Q: A phenylalanine sits on a strand of the target, a Txe/YoeB family addiction module toxin from Porphyromonas, in a site flanked by lysine-rich helices. A 69-residue minibinder is modelled against it.

The target sequence is: MSYKILFTKRADREYKDLQRSGMKSVVAKATRLLLEMKDTPRKGGGKPEILRHYLGKEVWSRRLDKKNRMVYEIRDGEIIVLVLSVTGHYDDK

The starting binder is: SEDEIEEKLVDVKEIVFGGKDLKKAQKELKKIKKELDEYYKGNPDDEYIDFNQTLYSVVLNALKQALKQ

Backbone model:
């Protein structure tokens, strides 16, 4: 069963901004993780970690590099992974 | 299919990020654009954006940057 990968408008903008700023390795890492997440949204690269302060939602993060993380929600009922942020940090709340 | 478009996009991304065969990448991306428009037609007001549409935009911008040099 493969999950469909969707982006919020924020995450879409952030992913594009990483590319525009010349961060090829971060973009490549994010792309590889997204492809993995279609089949294994809870396991794989980037040290997947559940984020507990999103009560009522299943939200995870994966590391892209020392400064950048991908934050995403898993919705098993719809079989989607919704990418919430690509450069998100908890201090950006 | 959606998976076929995705595979093509990933292949073109590798070409563009590798900096080789940029004309080939340009031709392939134009074909992919037509496939994307047909597959995702009628979805301009969607709250969320599909991975293939986001990846297309990223690869297109990277190609434009590479061609400027």
């Amino acid at each position: 069963m493969s999950y469909k990968i969707l982006f919020t408008k924020r995450a879409d903008r952030e992913y594009k901004d990483l590319q525009r700023s010349g961060m090829k390795s971060v973009v490549a890492k994010a792309t590889r993780l997204l492809l993995e997440m279609k089949d294994t949204p809870r396991k794989g690269g980037g040290k997947p970690e559940i984020l507990r302060h999103y009560l009522g939602k299943e939200v995870w993060s994966r590391r892209l590099d020392k400064k950048n993380r991908m934050v995403y929600e898993i919705r098993d009922g719809e079989i989607i992974v919704l990418v919430l942020s690509v450069t998100g940090h908890y201090d950006d709340k | 299919s959606e998976d076929e478009i995705e595979e093509k996009l990933v292949d073109v991304k590798e070409i563009v990020f590798g900096g080789k065969d940029l004309k080939k990448a340009q031709k392939e991306l134009k074909k992919i654009k037509k496939e994307l428009d047909e597959y995702y037609k009628g979805n301009p007001d969607d709250e969320y954006i599909d991975f293939n549409q986001t990846l297309y935009s990223v690869v297109l911008n990277a190609l434009k940057q590479a061609l400027k040099q």

How do they meet?

A: That residue, target Phe7, touches binder Tyr48 and Ile49 in a loop, and Phe51 and Thr54 in helix 3. The rest of helix 3 runs toward target Gln19, while helix 1 lies along the target from Lys24 to Lys38. All structures and binding outcomes here are computational estimates, and none has been measured. Each step mutates the incumbent, the best design so far, and is compared with it.

Q: What comes of changing binder Glu6 to Lys and Val10 to Leu?

A: Both original residues rest against target Leu35 from helix 1, and Glu6 forms a salt bridge with target Lys38. The variant ranks worse. Both replacements still touch Leu35, but that bridge disappears, as do those from binder Glu2 and Asp3 to target Lys4 and Lys38. Charge repulsion is a plausible cause, though the leucine may contribute.

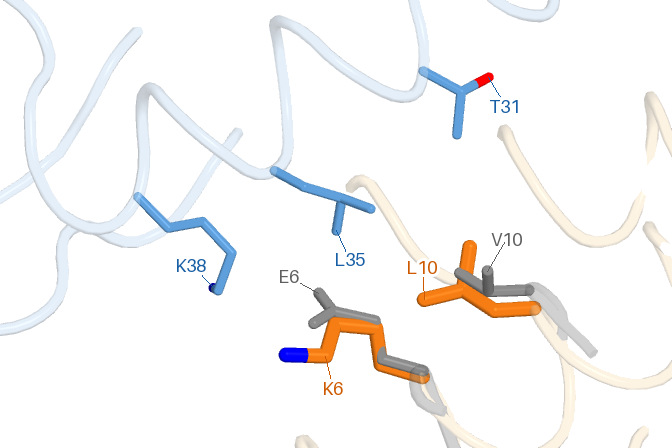
Binder Glu6 to Lys and Val10 to Leu, with old side chains gray, new ones orange, and target Thr31, Leu35 and Lys38 blue. Each close-up shows one of several predicted models, with close polar atoms joined by dashes; the discussion ignores those that don't recur across predictions.

Q: And binder Asp50 to Ser?

A: This loop aspartate pairs with target Lys4. The ranking hardly moves, so the incumbent stays. Serine only grazes target Ile5 and Leu6, suggesting that the lost salt bridge adds little.

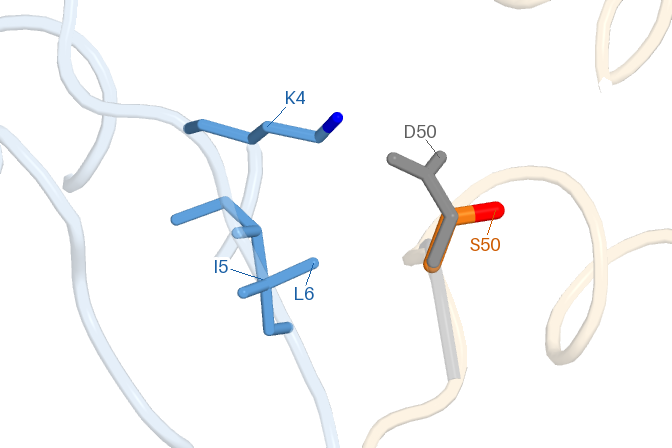
Binder Asp50 to Ser beside target Lys4, Ile5 and Leu6.

Q: What about binder Ile49 to Asp with Asp50 to Tyr?

A: Next to Asp50 and its salt bridge, Ile49 touches target Lys9 and Asp12 and shares a backbone hydrogen bond with target Phe7. This pair ranks far worse. The binder cannot be placed reliably, so its contacts are unknown and neither mutation can be singled out.

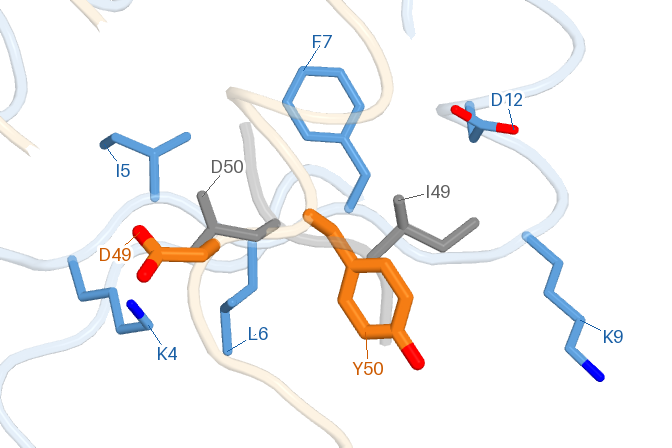
Binder Ile49 to Asp and Asp50 to Tyr, overlaid on the incumbent's pose near target Lys4, Phe7, Lys9 and Asp12.

Q: How does binder Glu2 to Arg fare?

A: Glu2, early in helix 1, bridges to target Lys4. Predicted binding is about the same. Arginine lies against that lysine despite their like charges, and binder Asp50 trades its own bridge for contact with target Leu6. Pairing with Lys4 appears dispensable.

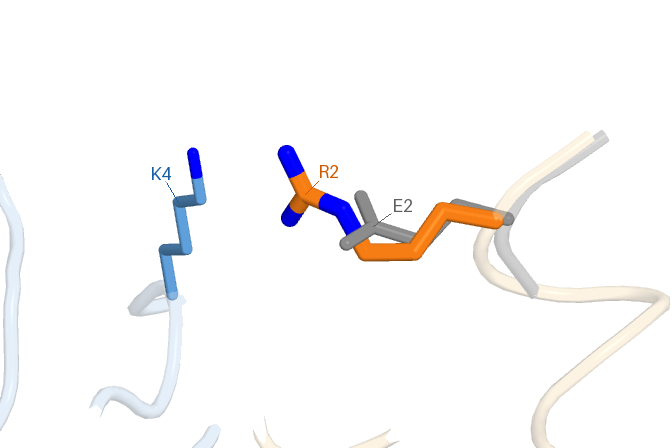
Binder Glu2 to Arg beside target Lys4.

Q: Suppose the binder takes Val10 to Gly and Asp46 to Asn?

A: Val10 leans on target Leu35, while Asp46, in the loop, just brushes target Lys9. The variant is predicted to bind far more weakly. Glycine makes no lasting contact, and asparagine remains peripheral. Lost packing and a floppier helix could explain it, but the mutations are not separated.

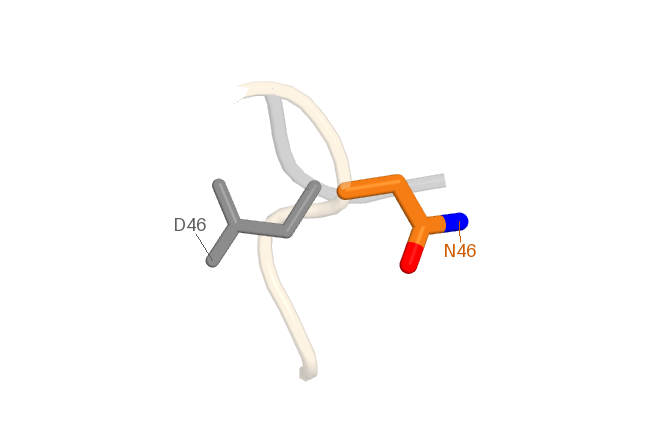
Binder Asp46 to Asn, with no target residue near enough to draw.

Q: What does binder Thr54 to Lys do?

A: Thr54 nestles among target Phe7, Asp12 and Tyr15, hydrogen bonding to the aspartate. Lysine ranks far worse. It gains a salt bridge with Asp12 but brings positive charge near target Lys16, and helix 1 loses contacts with target Lys24, Thr31 and Lys38. The spot probably cannot house a long, charged side chain without disturbing the wider fit.

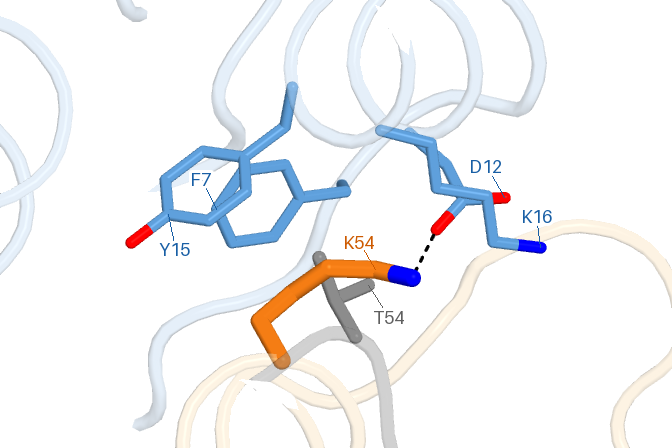
Binder Thr54 to Lys among target Phe7, Asp12, Tyr15 and Lys16.

Q: And binder Asn61 to Ile?

A: Asn61, farther along helix 3, scarcely reaches target Gln19 and Arg20. The mutant is predicted to bind more tightly and becomes the incumbent. Isoleucine settles against target Lys16, Gln19 and Arg20, and binder Gln65 gains a hydrogen bond to the Gln19 backbone. These polar target residues have carbon-rich stems, which likely make a good surface for a hydrophobic neighbour.

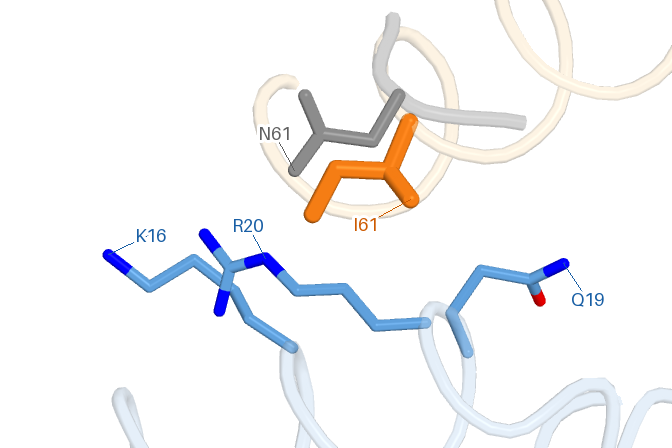
Binder Asn61 to Ile beside target Lys16, Gln19 and Arg20.

Q: What follows from binder Phe17 to Gln plus Tyr48 to Trp?

A: Phe17, in helix 1, now covers target Gln19, Lys24, Val27 and Ala28, and Tyr48 meets target Leu6, Thr8 and Leu82. The result is level with the incumbent, which stays. Glutamine finds no stable partner, while tryptophan keeps Leu6 and Leu82 and reaches target Arg75 and Ile80. Both mutations may be neutral, or a gain may offset a loss.

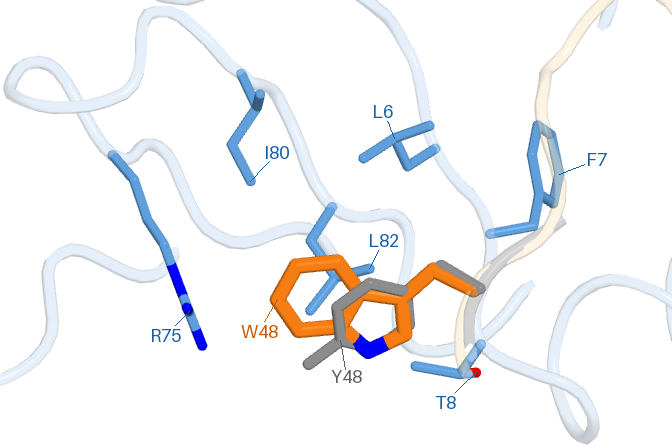
Binder Tyr48 to Trp near target Leu6, Thr8, Arg75, Ile80 and Leu82.

Q: How about binder Asp50 to Glu with Ile61 to Thr?

A: Asp50 holds its bridge to target Lys4, and Ile61 lies across target Lys16, Gln19 and Arg20. This step ranks far worse, with no trustworthy model of the complex. Losing the isoleucine's packing may matter, but there are no contacts to confirm it or to clear the glutamate.

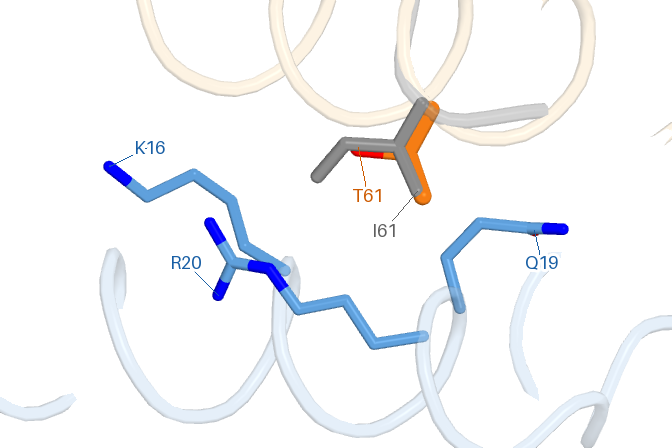
Binder Ile61 to Thr, overlaid on the incumbent's pose beside target Lys16, Gln19 and Arg20.

Q: And binder Phe17 to Tyr?

A: The ring spans target Gln19, Lys24, Val27 and Ala28. Adding a hydroxyl leaves the ranking essentially unchanged. Tyrosine hydrogen bonds to Gln19 but leaves Val27 and Ala28, perhaps an even trade.

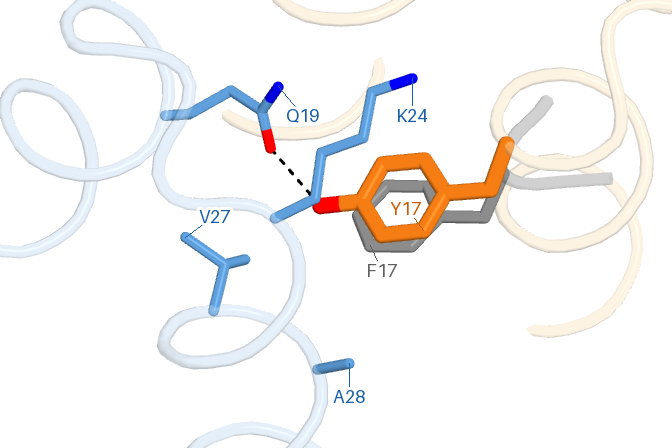
Binder Phe17 to Tyr near target Gln19, Lys24, Val27 and Ala28.

Q: What happens with binder Glu6 to Asp and Ile61 to Asn?

A: Glu6 touches target Leu35 and pairs with target Lys38, while Ile61 covers the stems around target Gln19. Binding is predicted to be weaker. Aspartate keeps the salt bridge without the packing, asparagine again hardly reaches the target, and binder Gln65 loses its bond to the target backbone. Undoing the earlier gain at position 61 may be explanation enough.

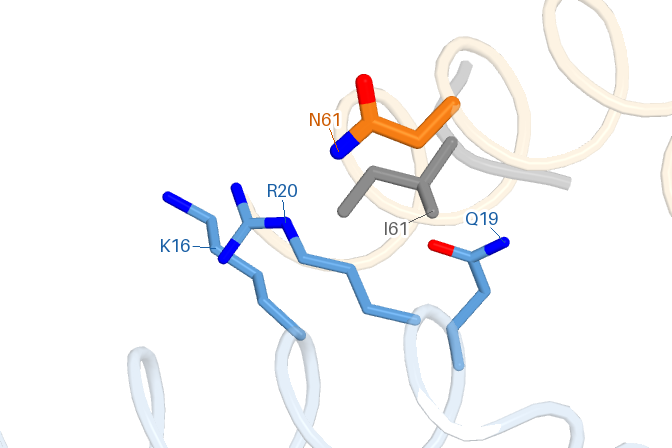
Binder Ile61 to Asn beside target Lys16, Gln19 and Arg20.

Q: What of binder Asp50 to Ser together with Thr54 to Ser?

A: Asp50 pairs with target Lys4, and Thr54 touches target Phe7 and Tyr15 while hydrogen bonding to target Asp12. The combination ranks better, so both serines join Ile61 in the incumbent. Ser50 gives up the bridge, and Ser54 keeps the threonine's contacts. Since Ser50 alone is neutral in the starting design, the smaller residue at 54 is the likelier contributor, although the contacts do not explain the gain.

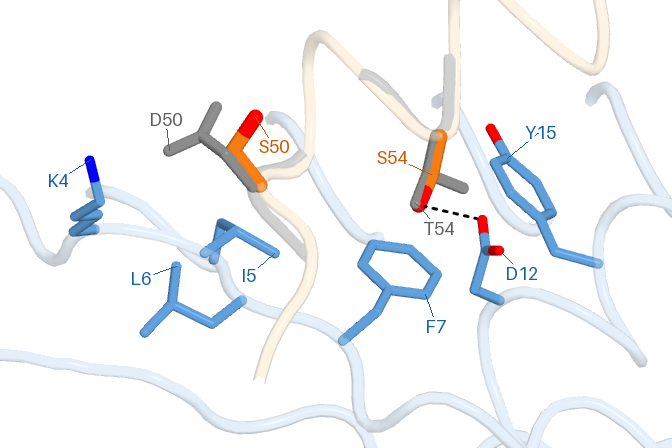
Binder Thr54 to Ser and Asp50 to Ser near target Lys4, Phe7, Asp12 and Tyr15.

Q: Then binder Phe17 to Leu with Ser54 to Lys?

A: Phe17 rests on the patch around target Val27, and Ser54 sits by target Phe7, Asp12 and Tyr15. The mutant is expected to bind far more weakly. Leucine has no consistent contact, and although lysine bridges to Asp12, helix 1 loses contacts with target Leu35 and Lys38. This echoes the earlier lysine at 54, though the leucine may add to the cost.

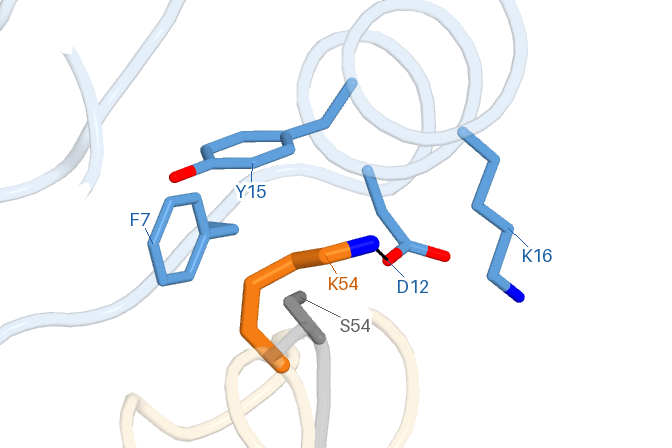
Binder Ser54 to Lys among target Phe7, Asp12, Tyr15 and Lys16.

Q: Where does binder Leu55 to Glu land?

A: Leu55, in helix 3, lightly brushes target Tyr15 and Thr31. Glutamate ranks worse. It hydrogen bonds to both, but binder Val10 comes away from target Leu35, and binder Ser54 from Tyr15. The new bonds probably fail to repay that lost packing and the cost of partly burying a charge.

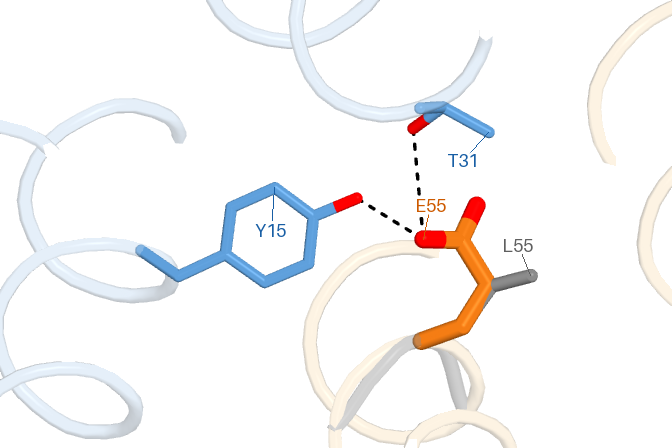
Binder Leu55 to Glu beside target Tyr15 and Thr31.

Q: And binder Asp46 to Pro with Ile49 to Pro?

A: The Asp46 backbone now hydrogen bonds to target Lys9, while Ile49 bonds to the backbone of target Phe7 and touches target Lys9 and Asp12. The two designs rank about equally. Both hydrogen bonds survive, and although Pro49 no longer touches Lys9, binder Asp45 gains a salt bridge to it. The loop's shape seems compatible with proline's rigid ring.

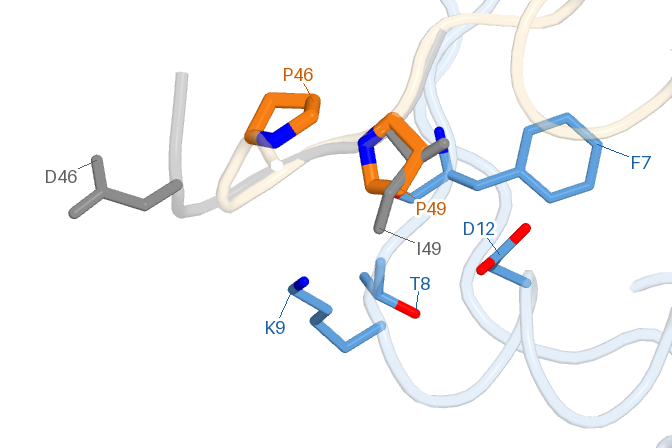
Binder Ile49 to Pro and Asp46 to Pro near target Phe7, Thr8, Lys9 and Asp12.

Q: What does binder Phe17 to Tyr do in this incumbent?

A: Phenylalanine still touches target Gln19, Lys24, Val27 and Ala28. Again, predicted binding holds steady. Tyrosine hydrogen bonds to Gln19 and retains Ala28, while binder Asp46 loses its bond to target Lys9. The hydroxyl appears to offer no net advantage.

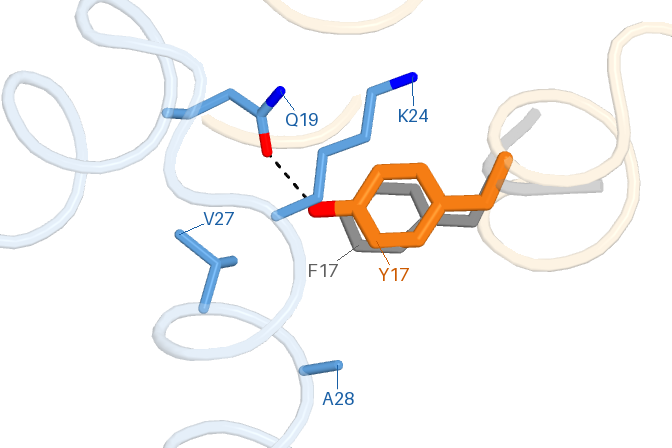
Binder Phe17 to Tyr beside target Gln19, Lys24, Val27 and Ala28.

Q: How about binder Lys13 to Gln?

A: Lys13 lies against target Thr31 from helix 1. The mutant ranks much the same and is not kept. Glutamine preserves the contact and adds a hydrogen bond to Thr31, which may merely replace one with water.

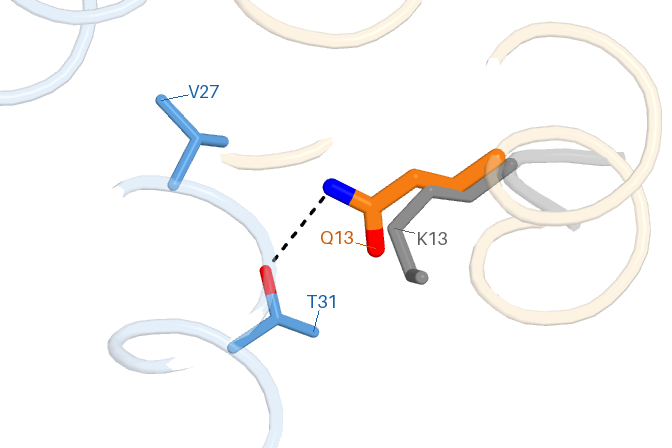
Binder Lys13 to Gln near target Val27 and Thr31.

Q: And binder Phe51 to Trp with Val58 to Trp?

A: Phe51 fits among target Ile5, Phe7, Leu34 and Leu35, sharing a backbone hydrogen bond with Ile5. Val58 meets target Tyr15, Lys16 and Gln19. Together the mutations rank far worse. Trp51 keeps those contacts and adds target Thr31, but Trp58 retains only Tyr15, and binder Phe17 and Ser54 lose some packing. Excess bulk is a likely cause, at either position or both.

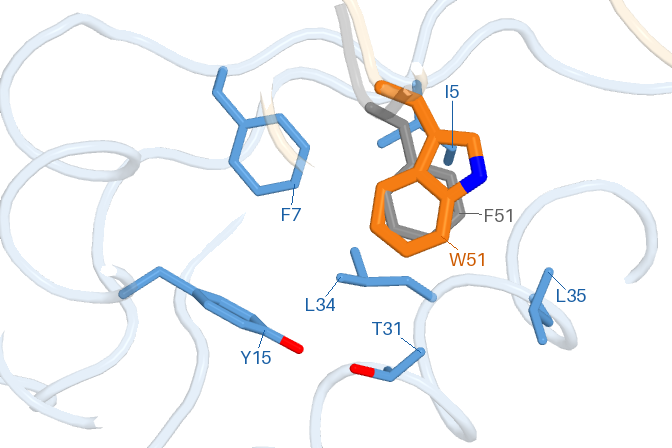
Binder Phe51 to Trp among target Ile5, Phe7, Thr31, Leu34 and Leu35.

Q: Which design is best overall?

A: The one carrying Asp50 to Ser, Thr54 to Ser and Asn61 to Ile. It ranks far better than the start, and its interface is predicted with confidence.

Its sequence is: SEDEIEEKLVDVKEIVFGGKDLKKAQKELKKIKKELDEYYKGNPDDEYISFNQSLYSVVLIALKQALKQ

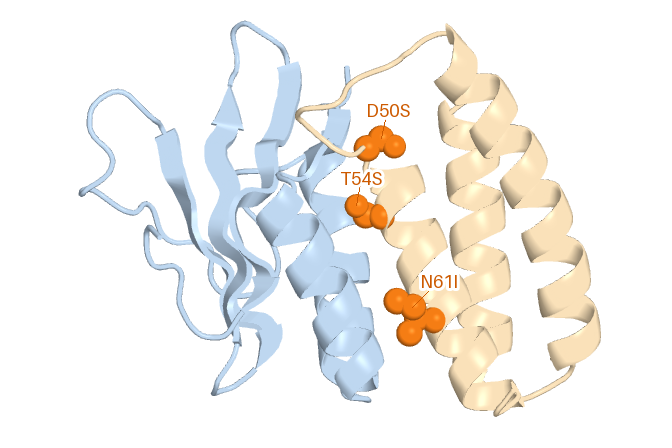
The final complex, with the target pale blue, the binder pale orange, and side chains that differ from the start as orange spheres.

Q: So what does this target want from a binder?

A: The predictions favor a binder whose backbone at positions 49 and 51 hydrogen bonds to the target strand at Phe7 and Ile5, with binder Phe51 in the adjoining hydrophobic patch and an aromatic residue at 48. Along helix 3, they favor a small hydroxyl side chain at 54 facing target Asp12, and a hydrophobic one at 61 against target Lys16, Gln19 and Arg20, with compact Val58 retained between them. In helix 1, the best design keeps acidic residues at 3 and 6 near target Lys38, and valine at 10 against target Leu35.

Binder positions 2, 13 and 17 allow some variation, and salt bridges to target Lys4 look optional. The predictions disfavor lysine at 54 and glutamate at 55, even though each adds polar bonds. On the less certain evidence of paired mutations, they also discourage lysine at 6, glycine at 10, aspartate at 49 with tyrosine at 50, giving up isoleucine at 61 for a polar residue, and tryptophans at both 51 and 58.